Student: The target is ribonuclease P protein component, from a Paceibacterota bacterium.

Target sequence: MLPKPKRLTKDDFKGIKPRIIFRGSFVDVAALYTPNTTLSRFSCVIAKKRIKKAVERNRIKRKVYHALKMYIPEKNYIVVIYPKITILSTSYTQISNEIKLAFATL

Starting nanobody: QVQLQESGGGLVQAGGSLRLSCAASGSSLSLYNVGWYRQAPGKQRELVAVINSRETAYADSVKGRFTISRDNAKNTVYLQMDSLRPEDTAVYYCNAVSPVNRELSYWGQGTQVTVSS

In silico complex, binder last:
């Protein structure tokens, strides 16, 4: 997983609304360009009412963060990943491919 | 400042092939991330394939059937579409986005692909 300095904090979210740049089968990806060579930061947002078990939410987040580590641009972006319910029945390879595709546009 | 023109669409039987072209003027496509998008009636536009300076990437729905490529001498990006299916029917658009200034984003007018059963 990426180190804590690269995760979004609550203050990082204030006044900043990343736009959806990719709509996939398993994830939607929102991004905001943040110039001046700042380290990219990220979050994976899963509503508790969508996936109630914390163990499942954490398992999904670990898969998403592992794929993010491979493809996220090092600098200049705030990225938010929104898993869809379909992610519960997908392989890591499918998730990784969608994340790769989304980030190839950046 | 960059102008994109798609061509190569048409009517084709299921199982057939088409090659789409995205020709550019005004700047070299080698400076851009180039993607092919498609939009079927009543559906949201979806990214199909992208080529940037390091790699290519594809949507799962087309992986193994479609191939994106670039010919810098002709300033053209191609989408080779093999084993076409009726669900590939859509208007296909190319898009060029500068990786250093994402406000520099250009779209072509689109080319219709229709796959009959």
């Amino acid at each position: 997983m990426l180190p804590k300095p690269k995760r979004l904090t609550k203050d990082d979210f204030k006044g900043i609304k990343p736009r959806i740049i990719f709509r996939g089968s398993f994830v939607d990806v929102a991004a905001l360009y943040t110039p001046n060579t700042t380290l990219s930061r990220f979050s994976c947002v899963i509503a508790k009412k969508r996936i109630k078990k914390a163990v499942e939410r954490n398992r999904i987040k670990r898969k998403v963060y592992h794929a993010l580590k491979m493809y996220i641009p090092e600098k200049n972006y705030i990225v938010v990943i929104y898993p869809k319910i379909t992610i519960l029945s997908t392989s890591y390879t499918q998730i990784s491919n969608e994340i790769k595709l989304a980030f190839a546009t950046l | 400042q960059v102008q994109l023109q798609e061509s190569g669409g048409g009517l084709v039987q299921a199982g057939g092939s088409l090659r789409l072209s995205c020709a550019a003027s005004g700047s070299s496509l080698s400076l851009y991330n180039v993607g092919w998008y498609r939009q079927a009636p009543g559906k949201q536009r979806e990214l199909v394939a992208v080529i940037n300076s390091r790699e290519t990437a594809y949507a799962d729905s087309v992986k193994g059937r479609f191939t994106i490529s670039r010919d810098n001498a002709k300033n053209t990006v191609y989408l080779q579409m093999d084993s076409l299916r009726p669900e590939d029917t859509a208007v296909y658009y190319c898009n060029a986005v500068s990786p250093v200034n994402r406000e520099l984003s250009y779209w072509g007018q689109g080319t219709q692909v229709t796959v009959s059963s």

Tutor: All structures and binding effects here are computed and would need experimental confirmation.

Student: Numbering each chain sequentially, what happens when the nanobody's alanine 59 goes to isoleucine?

Tutor: The modelled interface deteriorates sharply. Ala59, in CDR2, only grazes the target's Asn97 and Leu101, and with isoleucine the nanobody cannot be placed reliably. There may be no room for a branched side chain.

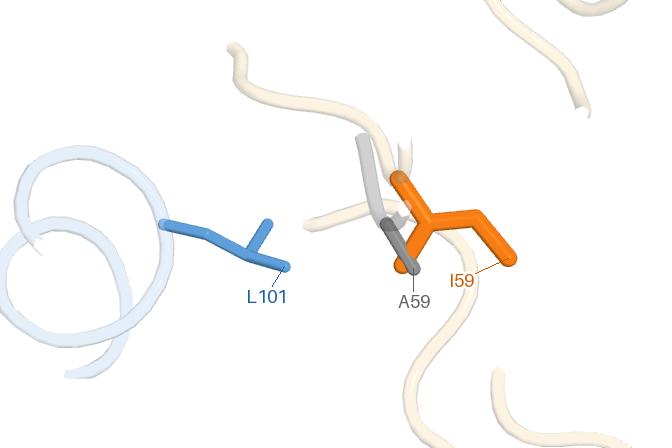
Alanine 59 to isoleucine beside Leu101, with the old side chain gray, the new one orange and target residues blue. These views use one predicted model apiece and draw its polar contacts as dashes; the text goes by what most predictions agree on, which may be fewer bonds.

Student: What about asparagine 52 to methionine, also in CDR2?

Tutor: This candidate is predicted to bind much worse. Asn52 hydrogen-bonds to the backbone of the target's Ala104. Methionine lacks the amide that makes this bond, and no dependable binding arrangement emerges.

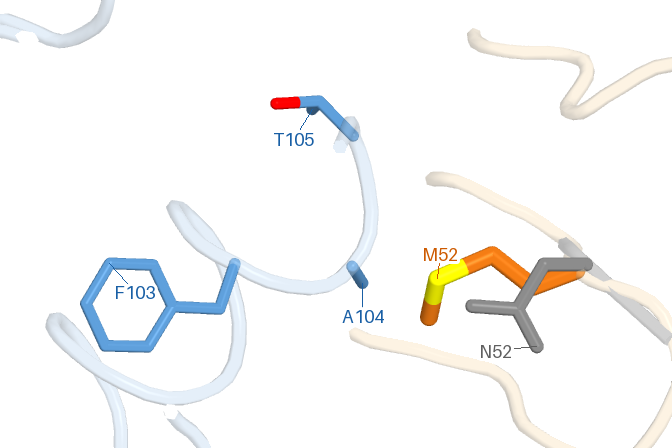
Asparagine 52 to methionine, laid onto the earlier pose, near target Phe103, Ala104 and Thr105.

Student: And arginine 102 to tryptophan, in CDR3?

Tutor: Predicted affinity falls steeply. Arg102 rests against the target's Tyr77 and Leu106 and hydrogen-bonds to its Thr105 backbone. Tryptophan leaves the binding position uncertain, perhaps because its rigid double ring is hard to accommodate.

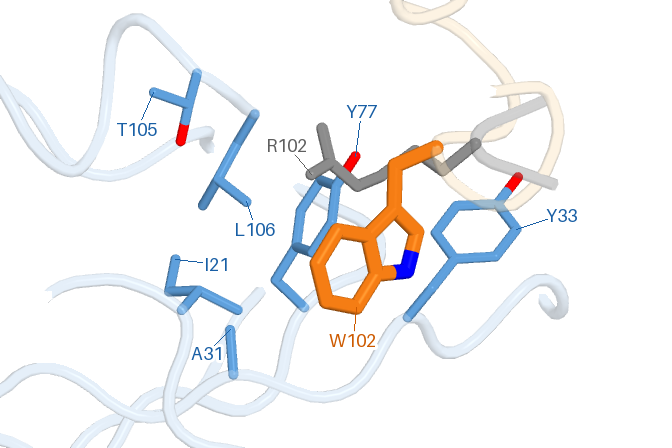
Arginine 102 to tryptophan, with target residues including Tyr77, Thr105 and Leu106.

Student: How does asparagine 52 to leucine fare?

Tutor: It is predicted to be very harmful. Leucine is close to asparagine in size but cannot hydrogen-bond to the target's Ala104, and the complex is again poorly defined. Matching the shape seems insufficient.

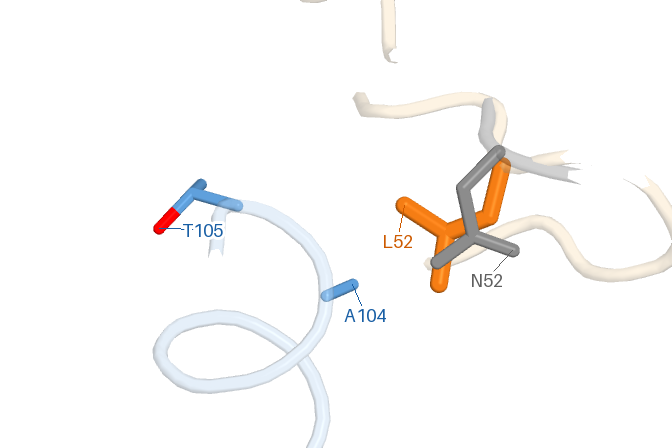
Asparagine 52 to leucine, laid onto the earlier pose, near target Ala104 and Thr105.

Student: What does glutamate 55 to arginine do?

Tutor: The modelled interface deteriorates badly. Glu55, in CDR2, forms a salt bridge with the target's Lys100. Reversing the charge probably turns attraction into repulsion, and no trustworthy placement remains.

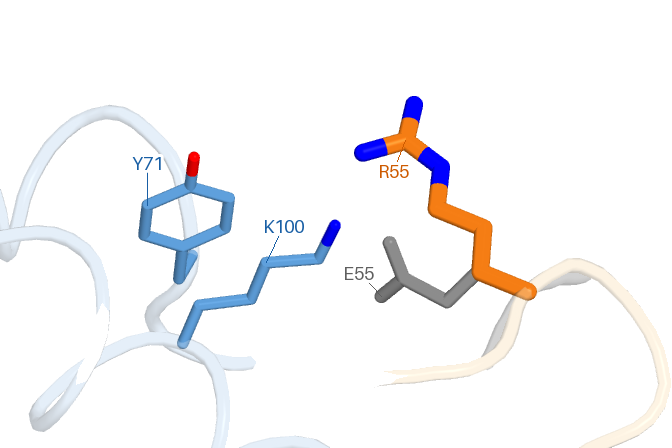
Glutamate 55 to arginine, laid onto the earlier pose, with target Tyr71 and Lys100.

Student: And tyrosine 58 to leucine?

Tutor: That is predicted to be harmless, though no gain, so Tyr58 stays. This CDR2 residue hydrogen-bonds to the target's Asn97 through its own backbone, which leucine does equally. The framework's Asp60 also comes to lie against that asparagine.

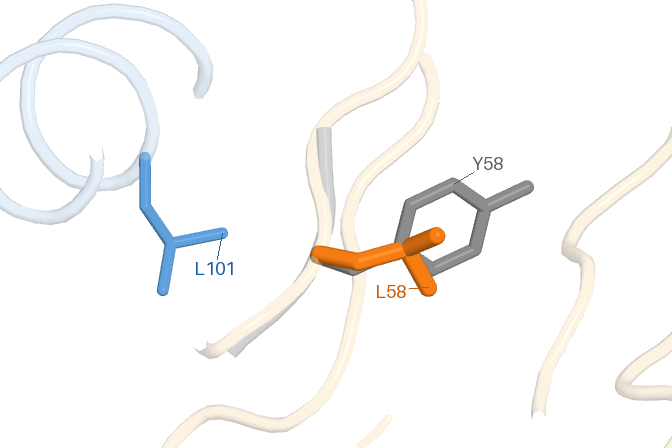
Tyrosine 58 to leucine, with target Leu101.

Student: What about asparagine 52 to tyrosine?

Tutor: Predicted affinity falls a long way, and the nanobody has no clear position. Tyrosine can donate a hydrogen bond, but its hydroxyl likely reaches too far to replace the one to the target's Ala104. All three replacements suggest a need for a short polar side chain.

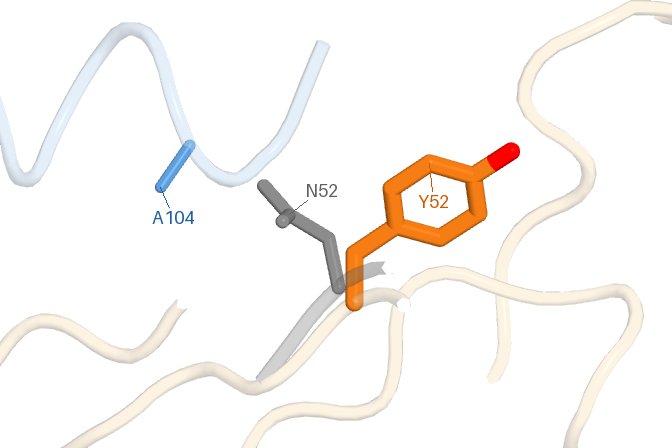
Asparagine 52 to tyrosine, laid onto the earlier pose, beside target Ala104.

Student: How does alanine 57 to serine turn out?

Tutor: It is predicted to bind far worse. Ala57, in CDR2, nestles against Lys100 and Leu101 on a target helix, while serine gives no convincing complex. A hydroxyl may be unwelcome in this snug, greasy spot.

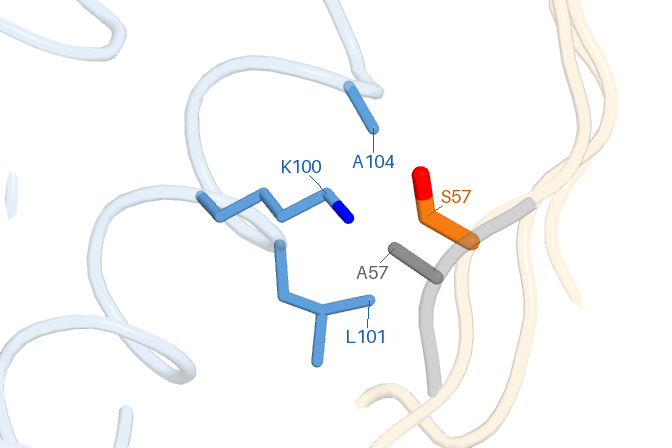
Alanine 57 to serine, with target Lys100, Leu101 and Ala104.

Student: And valine 97 to arginine, in CDR3?

Tutor: The modelled interface improves, and this candidate becomes the working design. Val97 has no consistent contact with the target. Arginine lands near the target's Arg19, and since like charges repel, the contacts do not explain the gain.

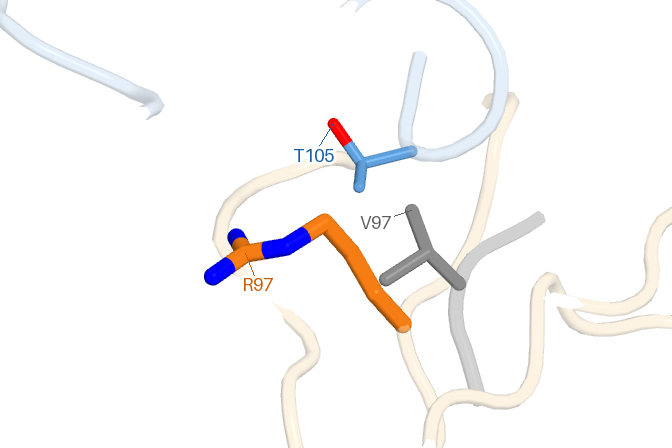
Valine 97 to arginine, with target Thr105.

Student: On that background, what does alanine 57 to glycine do?

Tutor: It is predicted to be very harmful. Where alanine lies against the target's Lys100 and Leu101, glycine merely brushes Leu101. Removing the methyl group probably leaves a gap and may loosen the backbone.

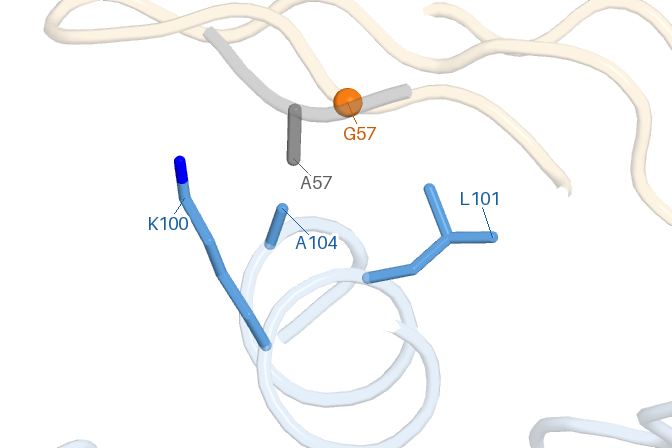
Alanine 57 to glycine, with target Lys100, Leu101 and Ala104.

Student: What about its neighbor, threonine 56 to glutamate?

Tutor: Predicted affinity is essentially unchanged, and Thr56 stays. Either side chain only skims the target's Lys100. The added negative charge forms no salt bridge, so simply being near a lysine seems insufficient.

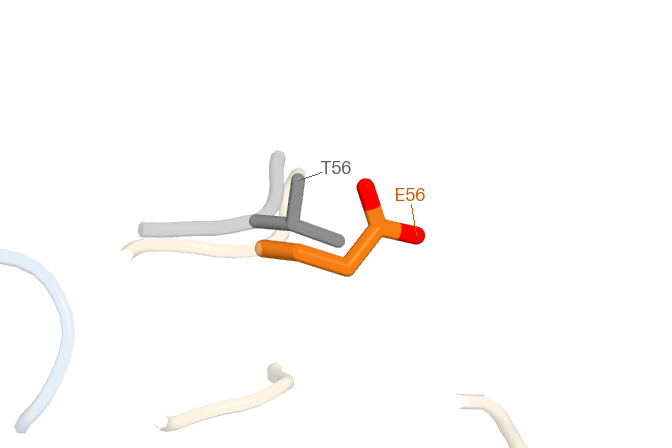
Threonine 56 to glutamate, with no target residue close enough to draw.

Student: And alanine 57 to asparagine?

Tutor: The modelled interface deteriorates severely, leaving the nanobody's placement in doubt. Asparagine brings bulk and polarity to where alanine meets the target's Lys100 and Leu101. Taken with serine and glycine, this suggests that a methyl group is just what fits.

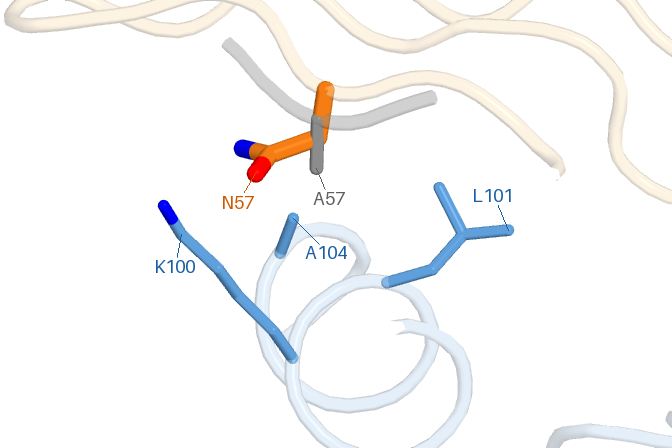
Alanine 57 to asparagine, with target Lys100, Leu101 and Ala104.

Student: How does asparagine 33 to proline, in CDR1, fare?

Tutor: It is predicted to bind better and joins the working design. Asn33 hydrogen-bonds to the target's backbone at Thr105 and Leu106. Proline gives up those bonds and sits against Thr105, while the nanobody's Arg97 gains a bond to the Thr105 backbone. The ring's snug contact and the new bond may together outweigh the loss.

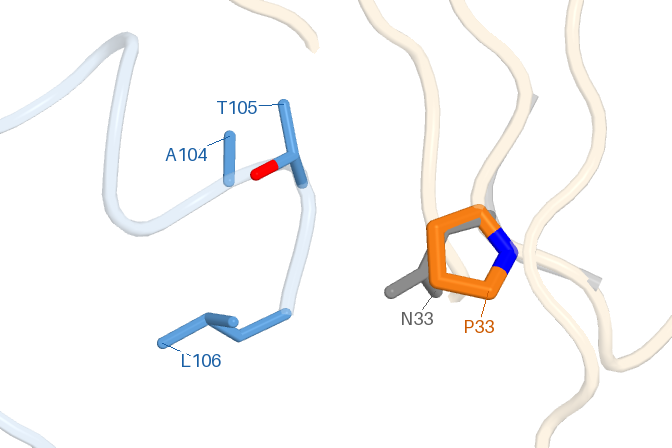
Asparagine 33 to proline, with target Ala104, Thr105 and Leu106.

Student: What happens with arginine 102 to phenylalanine?

Tutor: Predicted affinity rises, and this mutation is carried forward too. In the working design, Arg102 touches the target's Tyr33 and hydrogen-bonds to its Tyr77. Phenylalanine instead settles among the target's Ile21, Ala31, Leu32 and Leu106, a hydrophobic patch that should suit a nonpolar ring.

New hydrogen bonds also join the nanobody's Arg54 to the Leu106 backbone, its Arg97 to Thr105, and its Pro99 backbone to Tyr77. The earlier tryptophan may have been too large, though it was also on a different background.

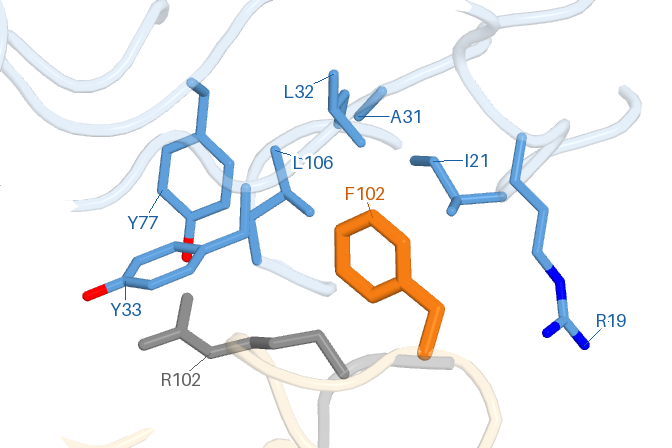
Arginine 102 to phenylalanine, with the old binder laid onto the new pose, among target residues including Ile21, Ala31, Leu32 and Leu106.

Student: And tyrosine 58 to tryptophan?

Tutor: The candidate is predicted to bind about as well, so the working design stands. Its backbone bond to the target's Asn97 persists, although the framework's Lys63 loses its bond to that residue. As with leucine, the side chain seems to matter little.

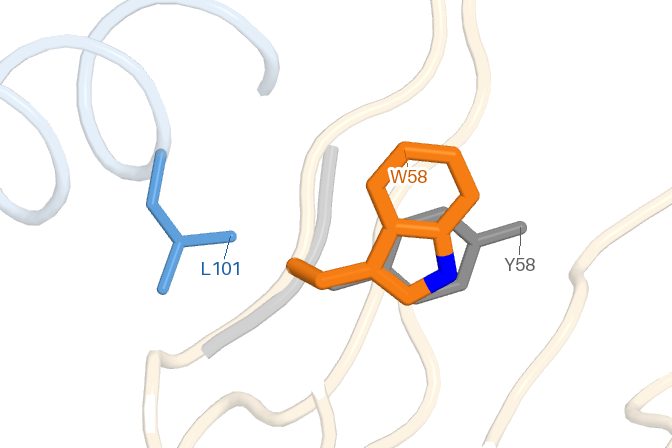
Tyrosine 58 to tryptophan, with target Leu101.

Student: What does phenylalanine 102 to tyrosine do?

Tutor: It is predicted to bind worse, so Phe102 stays. Tyrosine keeps the hydrophobic contacts, reaches the target's Tyr33 and hydrogen-bonds to its Ala31 backbone, while the nanobody's Arg97 leans on Thr105. However, the bonds from the nanobody's Arg54 and Pro99 vanish, as does its Val100 contact with Tyr33. Accommodating the hydroxyl may shift the loop, costing more than the new bond provides.

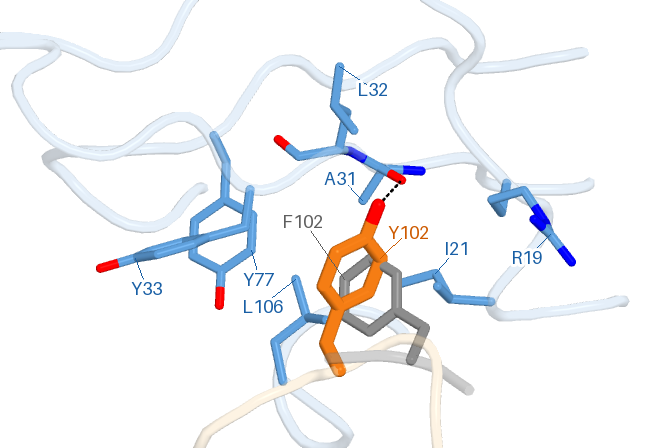
Phenylalanine 102 to tyrosine, with target residues including Ile21, Ala31, Leu32, Tyr33 and Leu106.

Student: What if arginine 97 goes back to valine?

Tutor: Predicted affinity falls sharply, and Arg97 is retained. By now it lies along the target's Ile21, hydrogen-bonds to the backbones of Ile21 and Thr105, and makes a further bond to Thr105. Valine hardly reaches Thr105. The nanobody's Phe102 gains contact with the target's Tyr33, but the same Arg54, Pro99 and Val100 interactions are lost. Arginine's long reach appears to brace the surrounding interface.

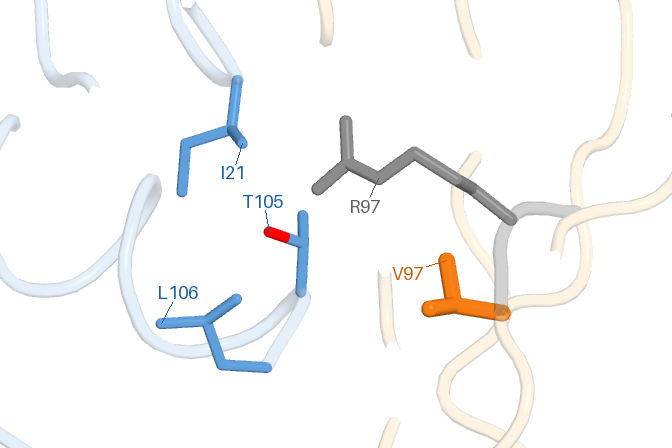
Arginine 97 to valine, with target Ile21, Thr105 and Leu106.

Student: And valine 100 to tyrosine, in CDR3?

Tutor: The mutation is predicted to be neutral and is not kept. Both side chains rest on the target's Tyr33, and the larger ring finds no additional partner.

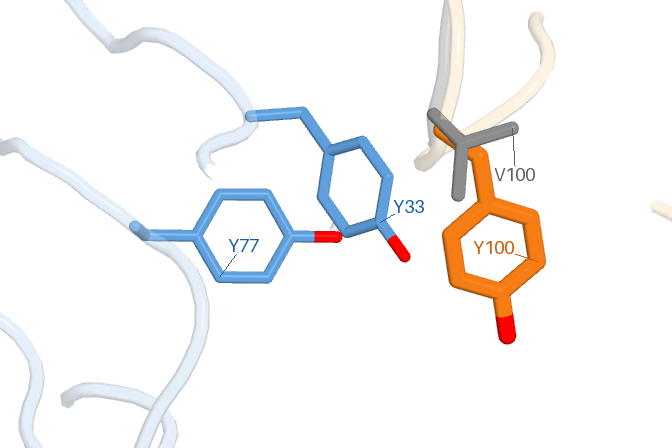
Valine 100 to tyrosine, with target Tyr33 and Tyr77.

Student: Which design is best overall?

Tutor: The one combining valine 97 to arginine, asparagine 33 to proline and arginine 102 to phenylalanine. It is predicted to bind far better than the start, with a confidently modelled interface.

Final sequence: QVQLQESGGGLVQAGGSLRLSCAASGSSLSLYPVGWYRQAPGKQRELVAVINSRETAYADSVKGRFTISRDNAKNTVYLQMDSLRPEDTAVYYCNARSPVNFELSYWGQGTQVTVSS

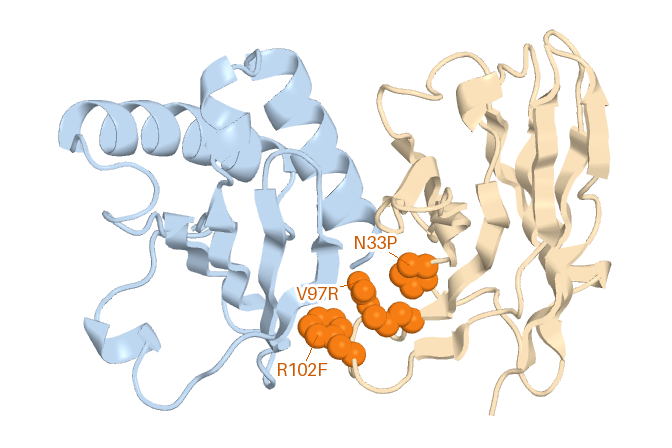
The final complex, with the target pale blue, the nanobody pale orange and the side chains that differ from the start as orange spheres.

Student: So what does this target want from a binder?

Tutor: The predictions favor gripping its final helix and the nearby strands. Along the helix, they favor the nanobody's small, nonpolar Ala57 against Lys100 and Leu101, its short, polar Asn52 bonding to the Ala104 backbone, and its Pro33 against Thr105. The nanobody's Leu47 and Val50 add hydrophobic contact, while Asp60, Lys63 and the Tyr58 backbone bond to the target's Asn97, although these contacts are not tested directly.

In CDR3, they favor a long hydrogen-bond donor, Arg97, linking the target's Ile21 and Thr105, and a plain aromatic ring, Phe102, in the patch around the target's Ile21, Ala31, Leu32 and Leu106. Binder positions 56, 58 and 100 tolerate the replacements tried.

The predictions argue against bulk at binder position 59, positive charge at 55, hydrophobic or aromatic replacements at 52, glycine or polar residues at 57, valine at 97, and tyrosine or tryptophan at 102.